# Minibinder edits against a bacterial DUF4259 domain-containing protein

The target is a bacterial DUF4259 domain-containing protein.

Target sequence: MSVYLSIAPPDGFTRWEDADWDRWLREHPWEVAERVCSRGDWAIFLYQLRQHADRGRKLIEPLLEQLVNERPLSTEQAADLKTALVAARDELAKKPASLLEDTARASHFASPDDVQSMIAGTRSRVGREPTIAEVWSQVLDQVDKVLENAAKERRGVYFGNV

Starting binder sequence: SLRKAVRKAVILKNPQVSVEELKALEKELKEAGASEEGLALKKKLIEAREEMDATGDDSEATKQKLKDIMLETLKQLWADLDAQEAAAQ

In silico complex, binder last:
Amino acid sequence: MSVYLSIAPPDGFTRWEDADWDRWLREHPWEVAERVCSRGDWAIFLYQLRQHADRGRKLIEPLLEQLVNERPLSTEQAADLKTALVAARDELAKKPASLLEDTARASHFASPDDVQSMIAGTRSRVGREPTIAEVWSQVLDQVDKVLENAAKERRGVYFGNV
Amino acid sequence: SLRKAVRKAVILKNPQVSVEELKALEKELKEAGASEEGLALKKKLIEAREEMDATGDDSEATKQKLKDIMLETLKQLWADLDAQEAAAQ
């Protein structure tokens, strides 16, 4: 199971089951949702975001809840999410990945072995002790890619498999 | 509902979708009342993806074949939804 994120139809489509949304989808069959990560990795990412990026979390959490509840973000809300992700990424870039081990030991949510494997893989890739942002860079980059493309198209975003 | 399953099929046309995800969606479409024609096209797409995965063939011809099957499948699934809703009137 994976998390997909897609550029939404133009603003004015407020619900997933809107008949005008169906017409849009039939007329634009070439638009493709981008895969972000596995659902398991997404859950771990959100948990760790909540623990390590207070300011970014407070901006992001309401917008992500809207996406999970099958409501697309408008163009303006997608731009707000992009700004919030920049803030969250800046916070995570200042913190060593070793803090993720402390979070795993204090919680039943993520396996300490899985977290250690993620850190070790990132260390090998970057050639030094990584930051939290570097551990999660692939997720952060993929979400940012979709939000950047949505901004260029002057459109919102939605989860592609809900 | 068939509408929800068809919308999922539209969204999950991404070539990164796994064969397992395609099979789960085929089951959902069947349970929601997709036509035998729509299910046959979905199965053809799954078989084409399984063949591509097994051979490692990522040629442009193979990618175009998958895109054509996928677009034909979506067209039929929308028609299935139209037919189901017309019958409910």

All structures here are computed models, so every effect on binding is a prediction rather than a measurement.

## The binder's first loop and its neighbors

Step 1, K13→P/N14→P/L25→V/A40→E, leaves predicted binding about unchanged. Binder K13, ending helix 1, and N14, in the following loop, lose hydrogen bonds to the backbone of target E31 and A33. The prolines instead rest against target Y4 and W30, which may compensate. Binder positions 25 and 40 make no lasting contact either way. The starting design remains the running best.

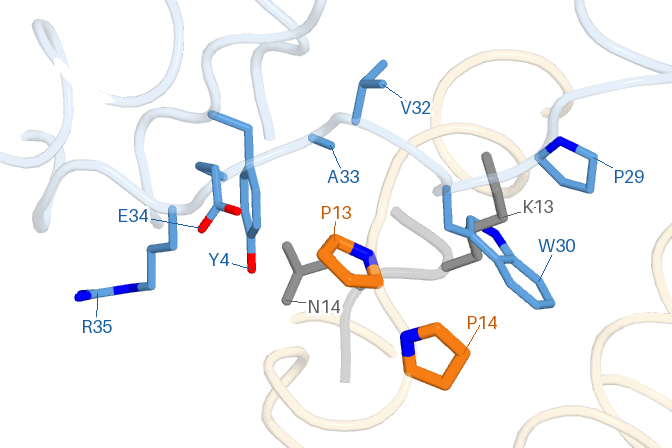
K13→P and N14→P near target Y4, P29, W30, V32 and A33, with old side chains in gray, new ones in orange and target residues in blue. These views use one predicted model apiece and draw its polar contacts as dashes; only those that persist from model to model count as bonds in the text.

Step 2, E21→D in helix 2, gives a better predicted binder. The glutamate hydrogen-bonds to target Y4. Aspartate keeps that bond, adds bonds to the side chain and backbone of target S2, and fits against target M1, S2 and Y4. The shorter side chain probably seats its carboxylate more snugly at the target's N-terminus. D21 is carried forward.

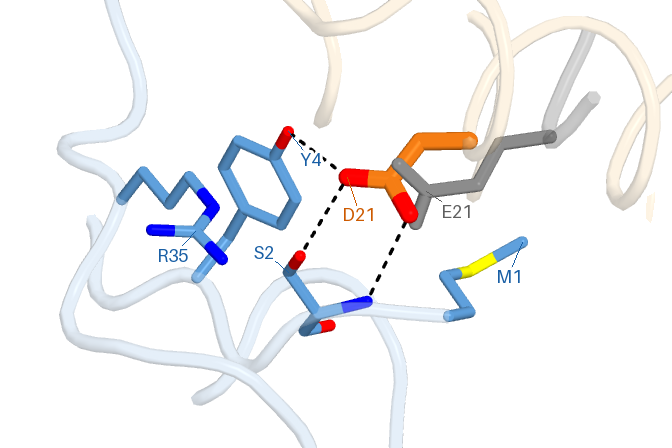
E21→D beside target M1, S2, Y4 and R35.

## Helix 1 and the surface around target A33

With I11→L/V17→F/E37→K/M70→I, step 3 is expected to be a much stronger binder. Binder I11 and V17 only graze the target. In a shifted pose, L11 lies against target E31 and V32 and forms a backbone-to-backbone hydrogen bond with A33, while the F17 ring in the loop covers target S2, Y4, A33 and R35. Binder position 37 stays clear of the target, and position 70 trades a light touch on target P29 for one on W30. Closer packing at 11 and 17 is the likeliest explanation, although no edit is isolated. All four enter the running best.

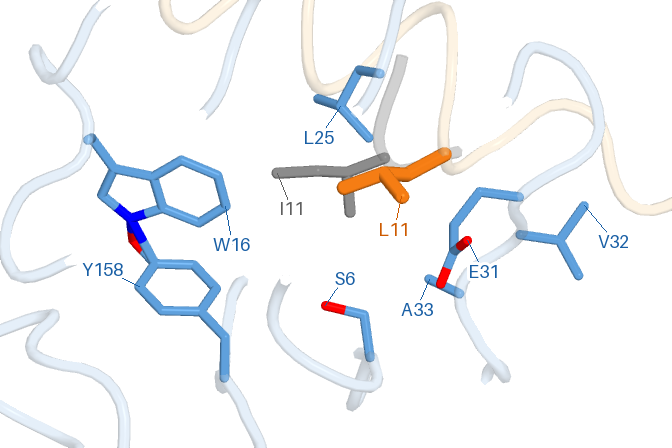
I11→L among target L25, E31, V32, A33 and Y158.

Step 4, R7→K in helix 1, is predicted to be harmless. Like arginine, lysine forms a salt bridge with target D22, hydrogen-bonds to the D18 backbone and lies along W21 and L25. It also reaches target W16, without evident benefit. Either long, positive side chain seems to suit this acidic site, and R7 stays.

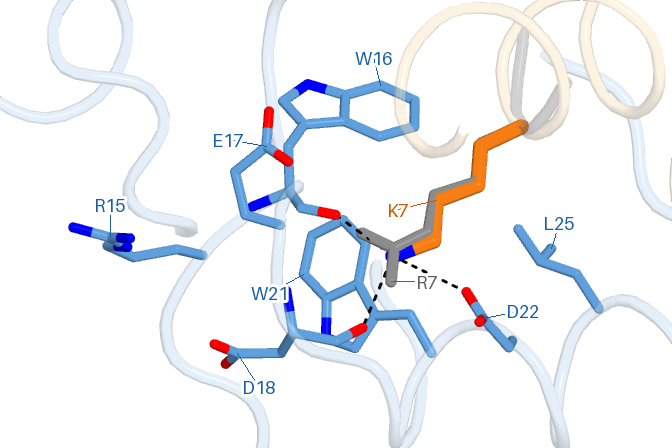
R7→K near target W16, D18, W21, D22 and L25.

Step 5 combines R7→G/L12→F/F17→L/D21→P and yields a far poorer predicted binder. No reliable pose emerges, so the new contacts are unknown. The edits remove the binder's R7 salt bridge, F17 ring and D21 carboxylate, and enlarge L12, which sat against target Y4 and V162. Glycine and proline can also destabilize helices. Blame cannot be assigned to one edit, and none is kept.

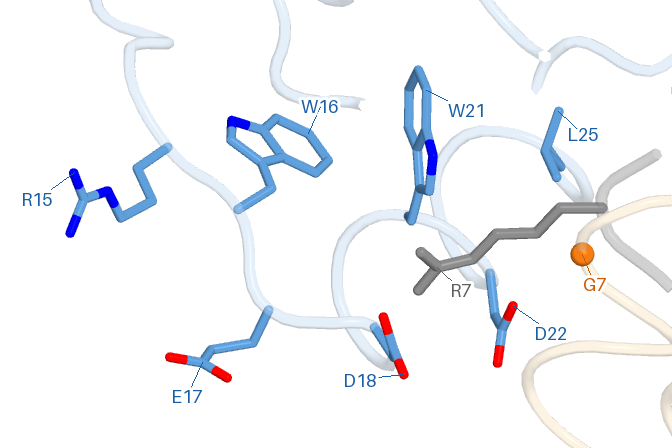
R7→G with target D18, W21, D22 and L25.

In step 6, the loop edit N14→V is predicted to weaken binding sharply. Binder N14 only brushes target V32, A33 and E34, yet valine holds no contact at all, and nearby binder Q16 loses its hydrogen bonds to target E34 and the R35 backbone. Asparagine may support a loop shape that branched, nonpolar valine does not. N14 is retained.

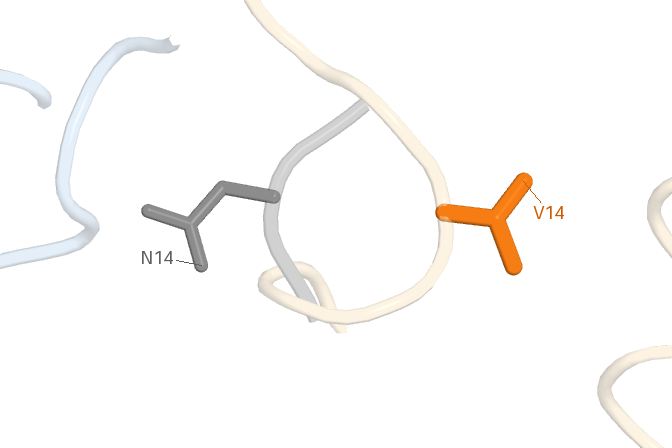
N14→V, with the old binder superimposed on the new pose and no target residue near enough to draw.

## Around the target's N-terminus and W30

Step 7, D21→Y, is expected to be a much weaker binder. The aspartate hydrogen-bonds to target S2 and touches V162, whereas the tyrosine variant cannot be placed with confidence. A bulky, uncharged ring probably fits this polar site badly, and the edit is dropped.

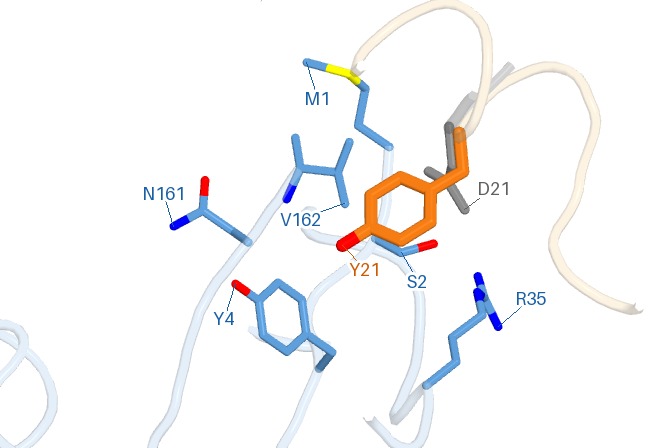
D21→Y, overlaid on the earlier design's pose, with target M1, S2, Y4, R35 and V162.

Step 8 restores glutamate with D21→E and is a poorer predicted binder. E21 keeps the contacts with target S2 and V162 and even adds a salt bridge to target R35, so contacts alone do not explain the decline. The result agrees with step 2, suggesting that the extra methylene is unfavorable in itself. D21 stays.

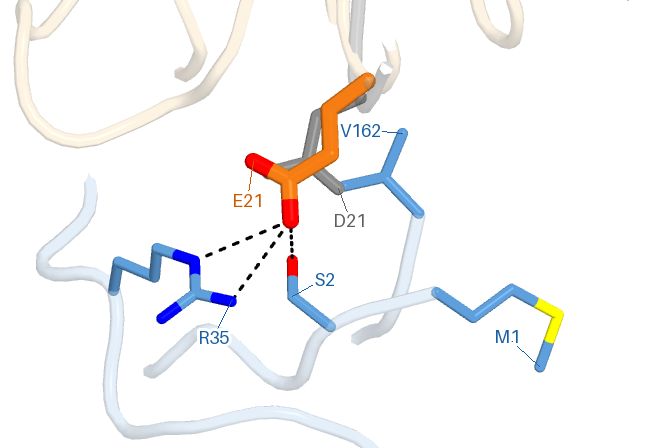
D21→E beside target M1, S2, R35 and V162.

K67→L in helix 4, step 9, makes no appreciable difference to predicted binding. The lysine leans on target W30, and leucine does not maintain that contact. The contact thus appears dispensable, and the running best is unchanged.

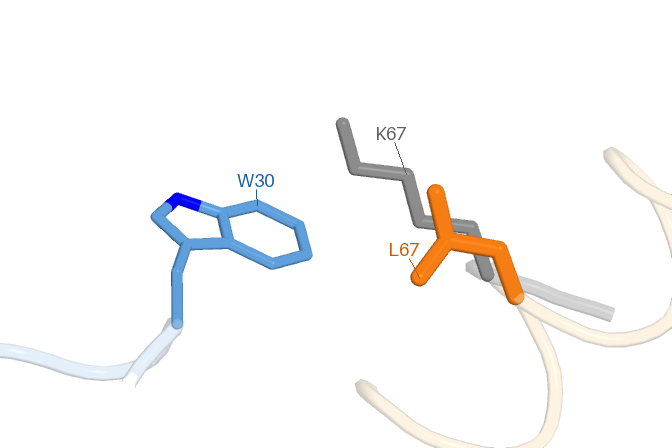
K67→L next to target W30.

Step 10, D21→Q, is predicted to be very harmful. Glutamine loses the contacts with target S2 and V162, and elsewhere binder K4 loses its salt bridge to target E70 and binder K8 its hydrogen bond to the N161 backbone. Glutamine is about the size of glutamate but neutral, so its steeper decline suggests that negative charge matters as well as length, plausibly because target R35 is nearby. The aspartate is kept.

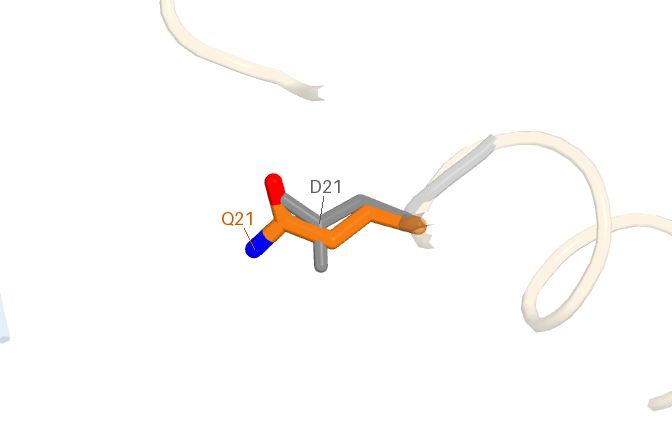
D21→Q, with the old binder placed on the new pose and no target residue within drawing range.

## Helix 4 against the target's D22–R26 helix

Step 11, W78→Q, gives a far poorer predicted binder. The binder's tryptophan spreads across target D22, L25 and R26. Glutamine reaches only R26, albeit with a hydrogen bond, and binder R7 loses its hold on target D18 and L25. A new polar bond apparently cannot replace the broad ring, so W78 remains.

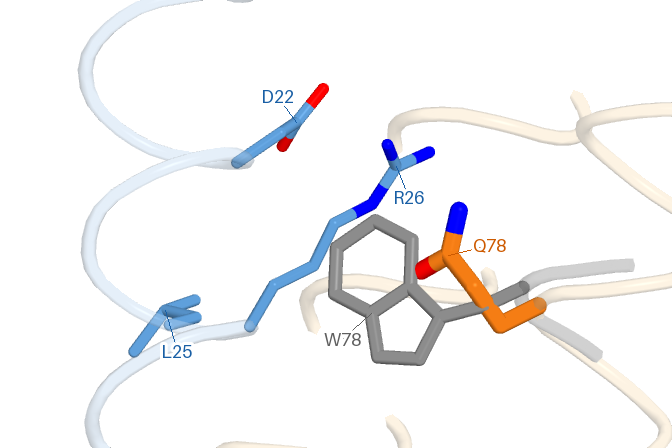
W78→Q against target D22, L25 and R26.

For step 12, L81→A is predicted to weaken binding. Binder L81 makes only glancing contact with target D22, and alanine makes none, but binder W78 also comes away from target L25. A sizable side chain here may help position the tryptophan, one helical turn away. The edit is not adopted.

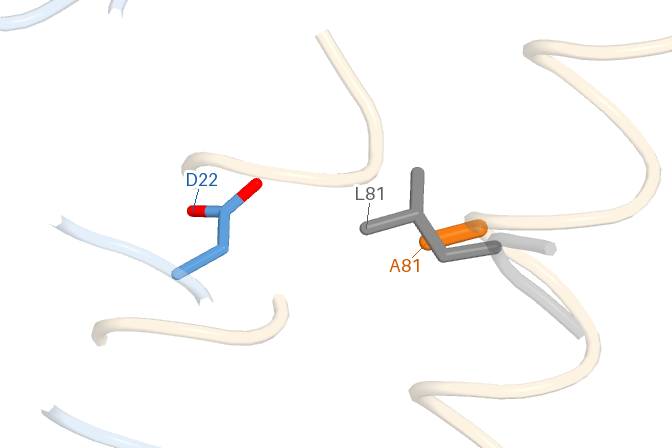
L81→A near target D22.

## The edge along target P29–R35

Step 13, K13→N, is expected to be a stronger binder. The lysine hydrogen-bonds to the backbone of target P29 and E31 and lies against W30 and V32, while asparagine merely skims V32. These losses cannot account for the gain. Neighboring residues may settle better, since binder V10 now meets target P29, L11 meets target Y4, and N14 sits closer to target V32. N13 joins the running best.

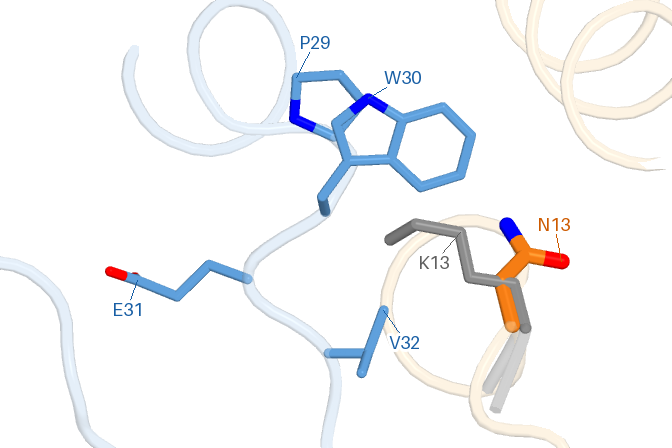
K13→N alongside target P29, W30, E31 and V32.

N14→P, step 14, is predicted to weaken binding greatly. Binder N14 now rests on target V32 and hydrogen-bonds to the A33 backbone. Proline does neither, and binder D21 also parts from target V162. The same edit was tolerated in step 1, alongside P13 and before the pose shifted, so its cost seems to depend on the surroundings. N14 stays.

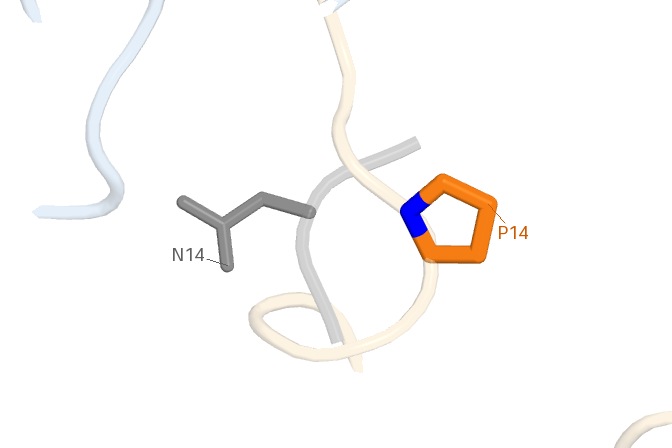
N14→P, with the old binder aligned to the new pose and no target residue close enough to appear.

Step 15, L11→I/F17→T/D21→E/K42→Y, is a much poorer predicted binder. Binder I11 keeps the backbone bond to target A33 but loses contact with Y4. T17 offers a hydrogen bond to target Y4 in place of the ring's wide coverage. E21 still bonds to target S2 but lacks the R35 salt bridge that D21 makes in the running best. Binder position 42 stays off the interface. D21→E was unfavorable alone in step 8, and losing the ring probably adds to the damage, though the shares cannot be separated. None of these edits is carried forward.

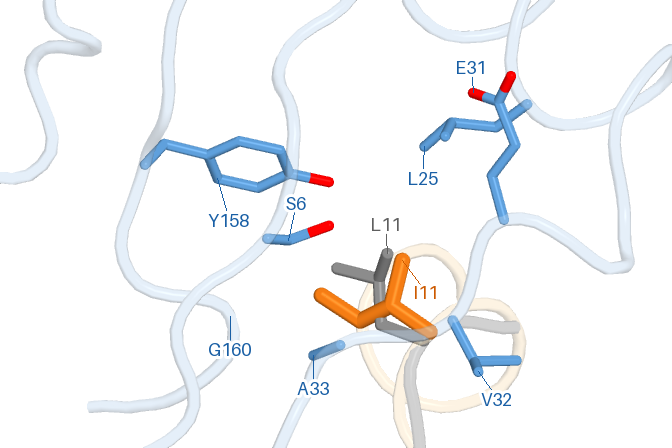
L11→I among target E31, V32, A33, Y158 and G160.

## Binder positions near target D22 and L25

Step 16, L81→K, is predicted to be harmless. Lysine turns leucine's faint contact with target D22 into a salt bridge, but also brings its charge near the positive target R26, and the two effects may cancel. Taken with step 12, this suggests that side-chain size matters more here than hydrophobicity. L81 is retained.

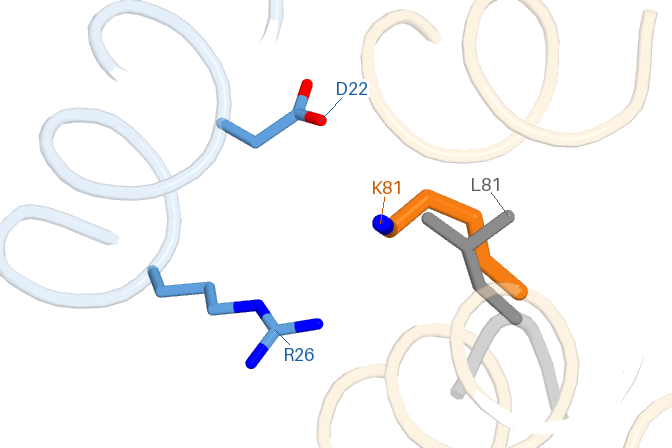
L81→K near target D22 and R26.

With V10→M in helix 1, step 17 is neither a better nor a poorer predicted binder. Methionine preserves valine's contacts with target L25 and P29 and extends to E31. Valine seems to cover the useful nonpolar surface already, and it stays.

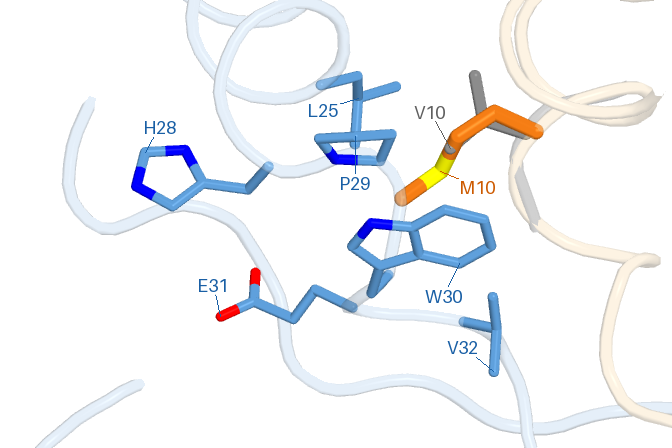
V10→M near target L25, P29 and E31.

## What the target favors

The best design overall comes from step 13. It carries I11→L/K13→N/V17→F/E21→D/E37→K/M70→I and is expected to be a much stronger binder than the starting design, with a confidently modeled interface.

Final binder sequence: SLRKAVRKAVLLNNPQFSVEDLKALEKELKEAGASEKGLALKKKLIEAREEMDATGDDSEATKQKLKDIILETLKQLWADLDAQEAAAQ

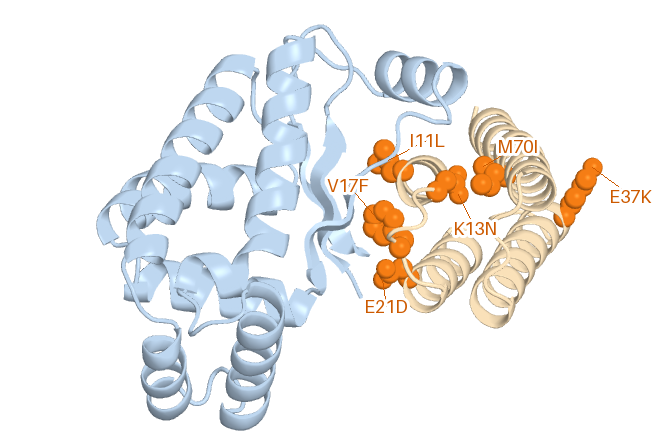
The final complex, with the target in pale blue, the binder in pale orange and side chains that differ from the start as orange spheres.

Near target S2 and R35, the predictions favor a short, acidic side chain at binder position 21. Aspartate outperforms glutamate, and glutamine and tyrosine fare much worse. Beside it, they favor binder L11 and F17 against the surface around target Y4 and A33, although these residues were only changed in groups. In the final pose, binder N14 and Q16 hydrogen-bond along target A33–R35, and position 14 does best as asparagine. Position 13 also favors asparagine over lysine, despite less direct contact.

On the target's D22–R26 helix, the models favor a large aromatic ring at binder position 78, a side chain larger than alanine at 81, and arginine or lysine at 7. Binder R3 and D82 form salt bridges with target D22 and R26, respectively, but were not varied. Binder positions 10 and 67 tolerate the replacements tried.

The predictions argue against lengthening or neutralizing binder D21, putting valine or proline at 14 in the improved design, and trading the ring at 78 for a smaller polar group. They also show that an added salt bridge or hydrogen bond need not improve a design.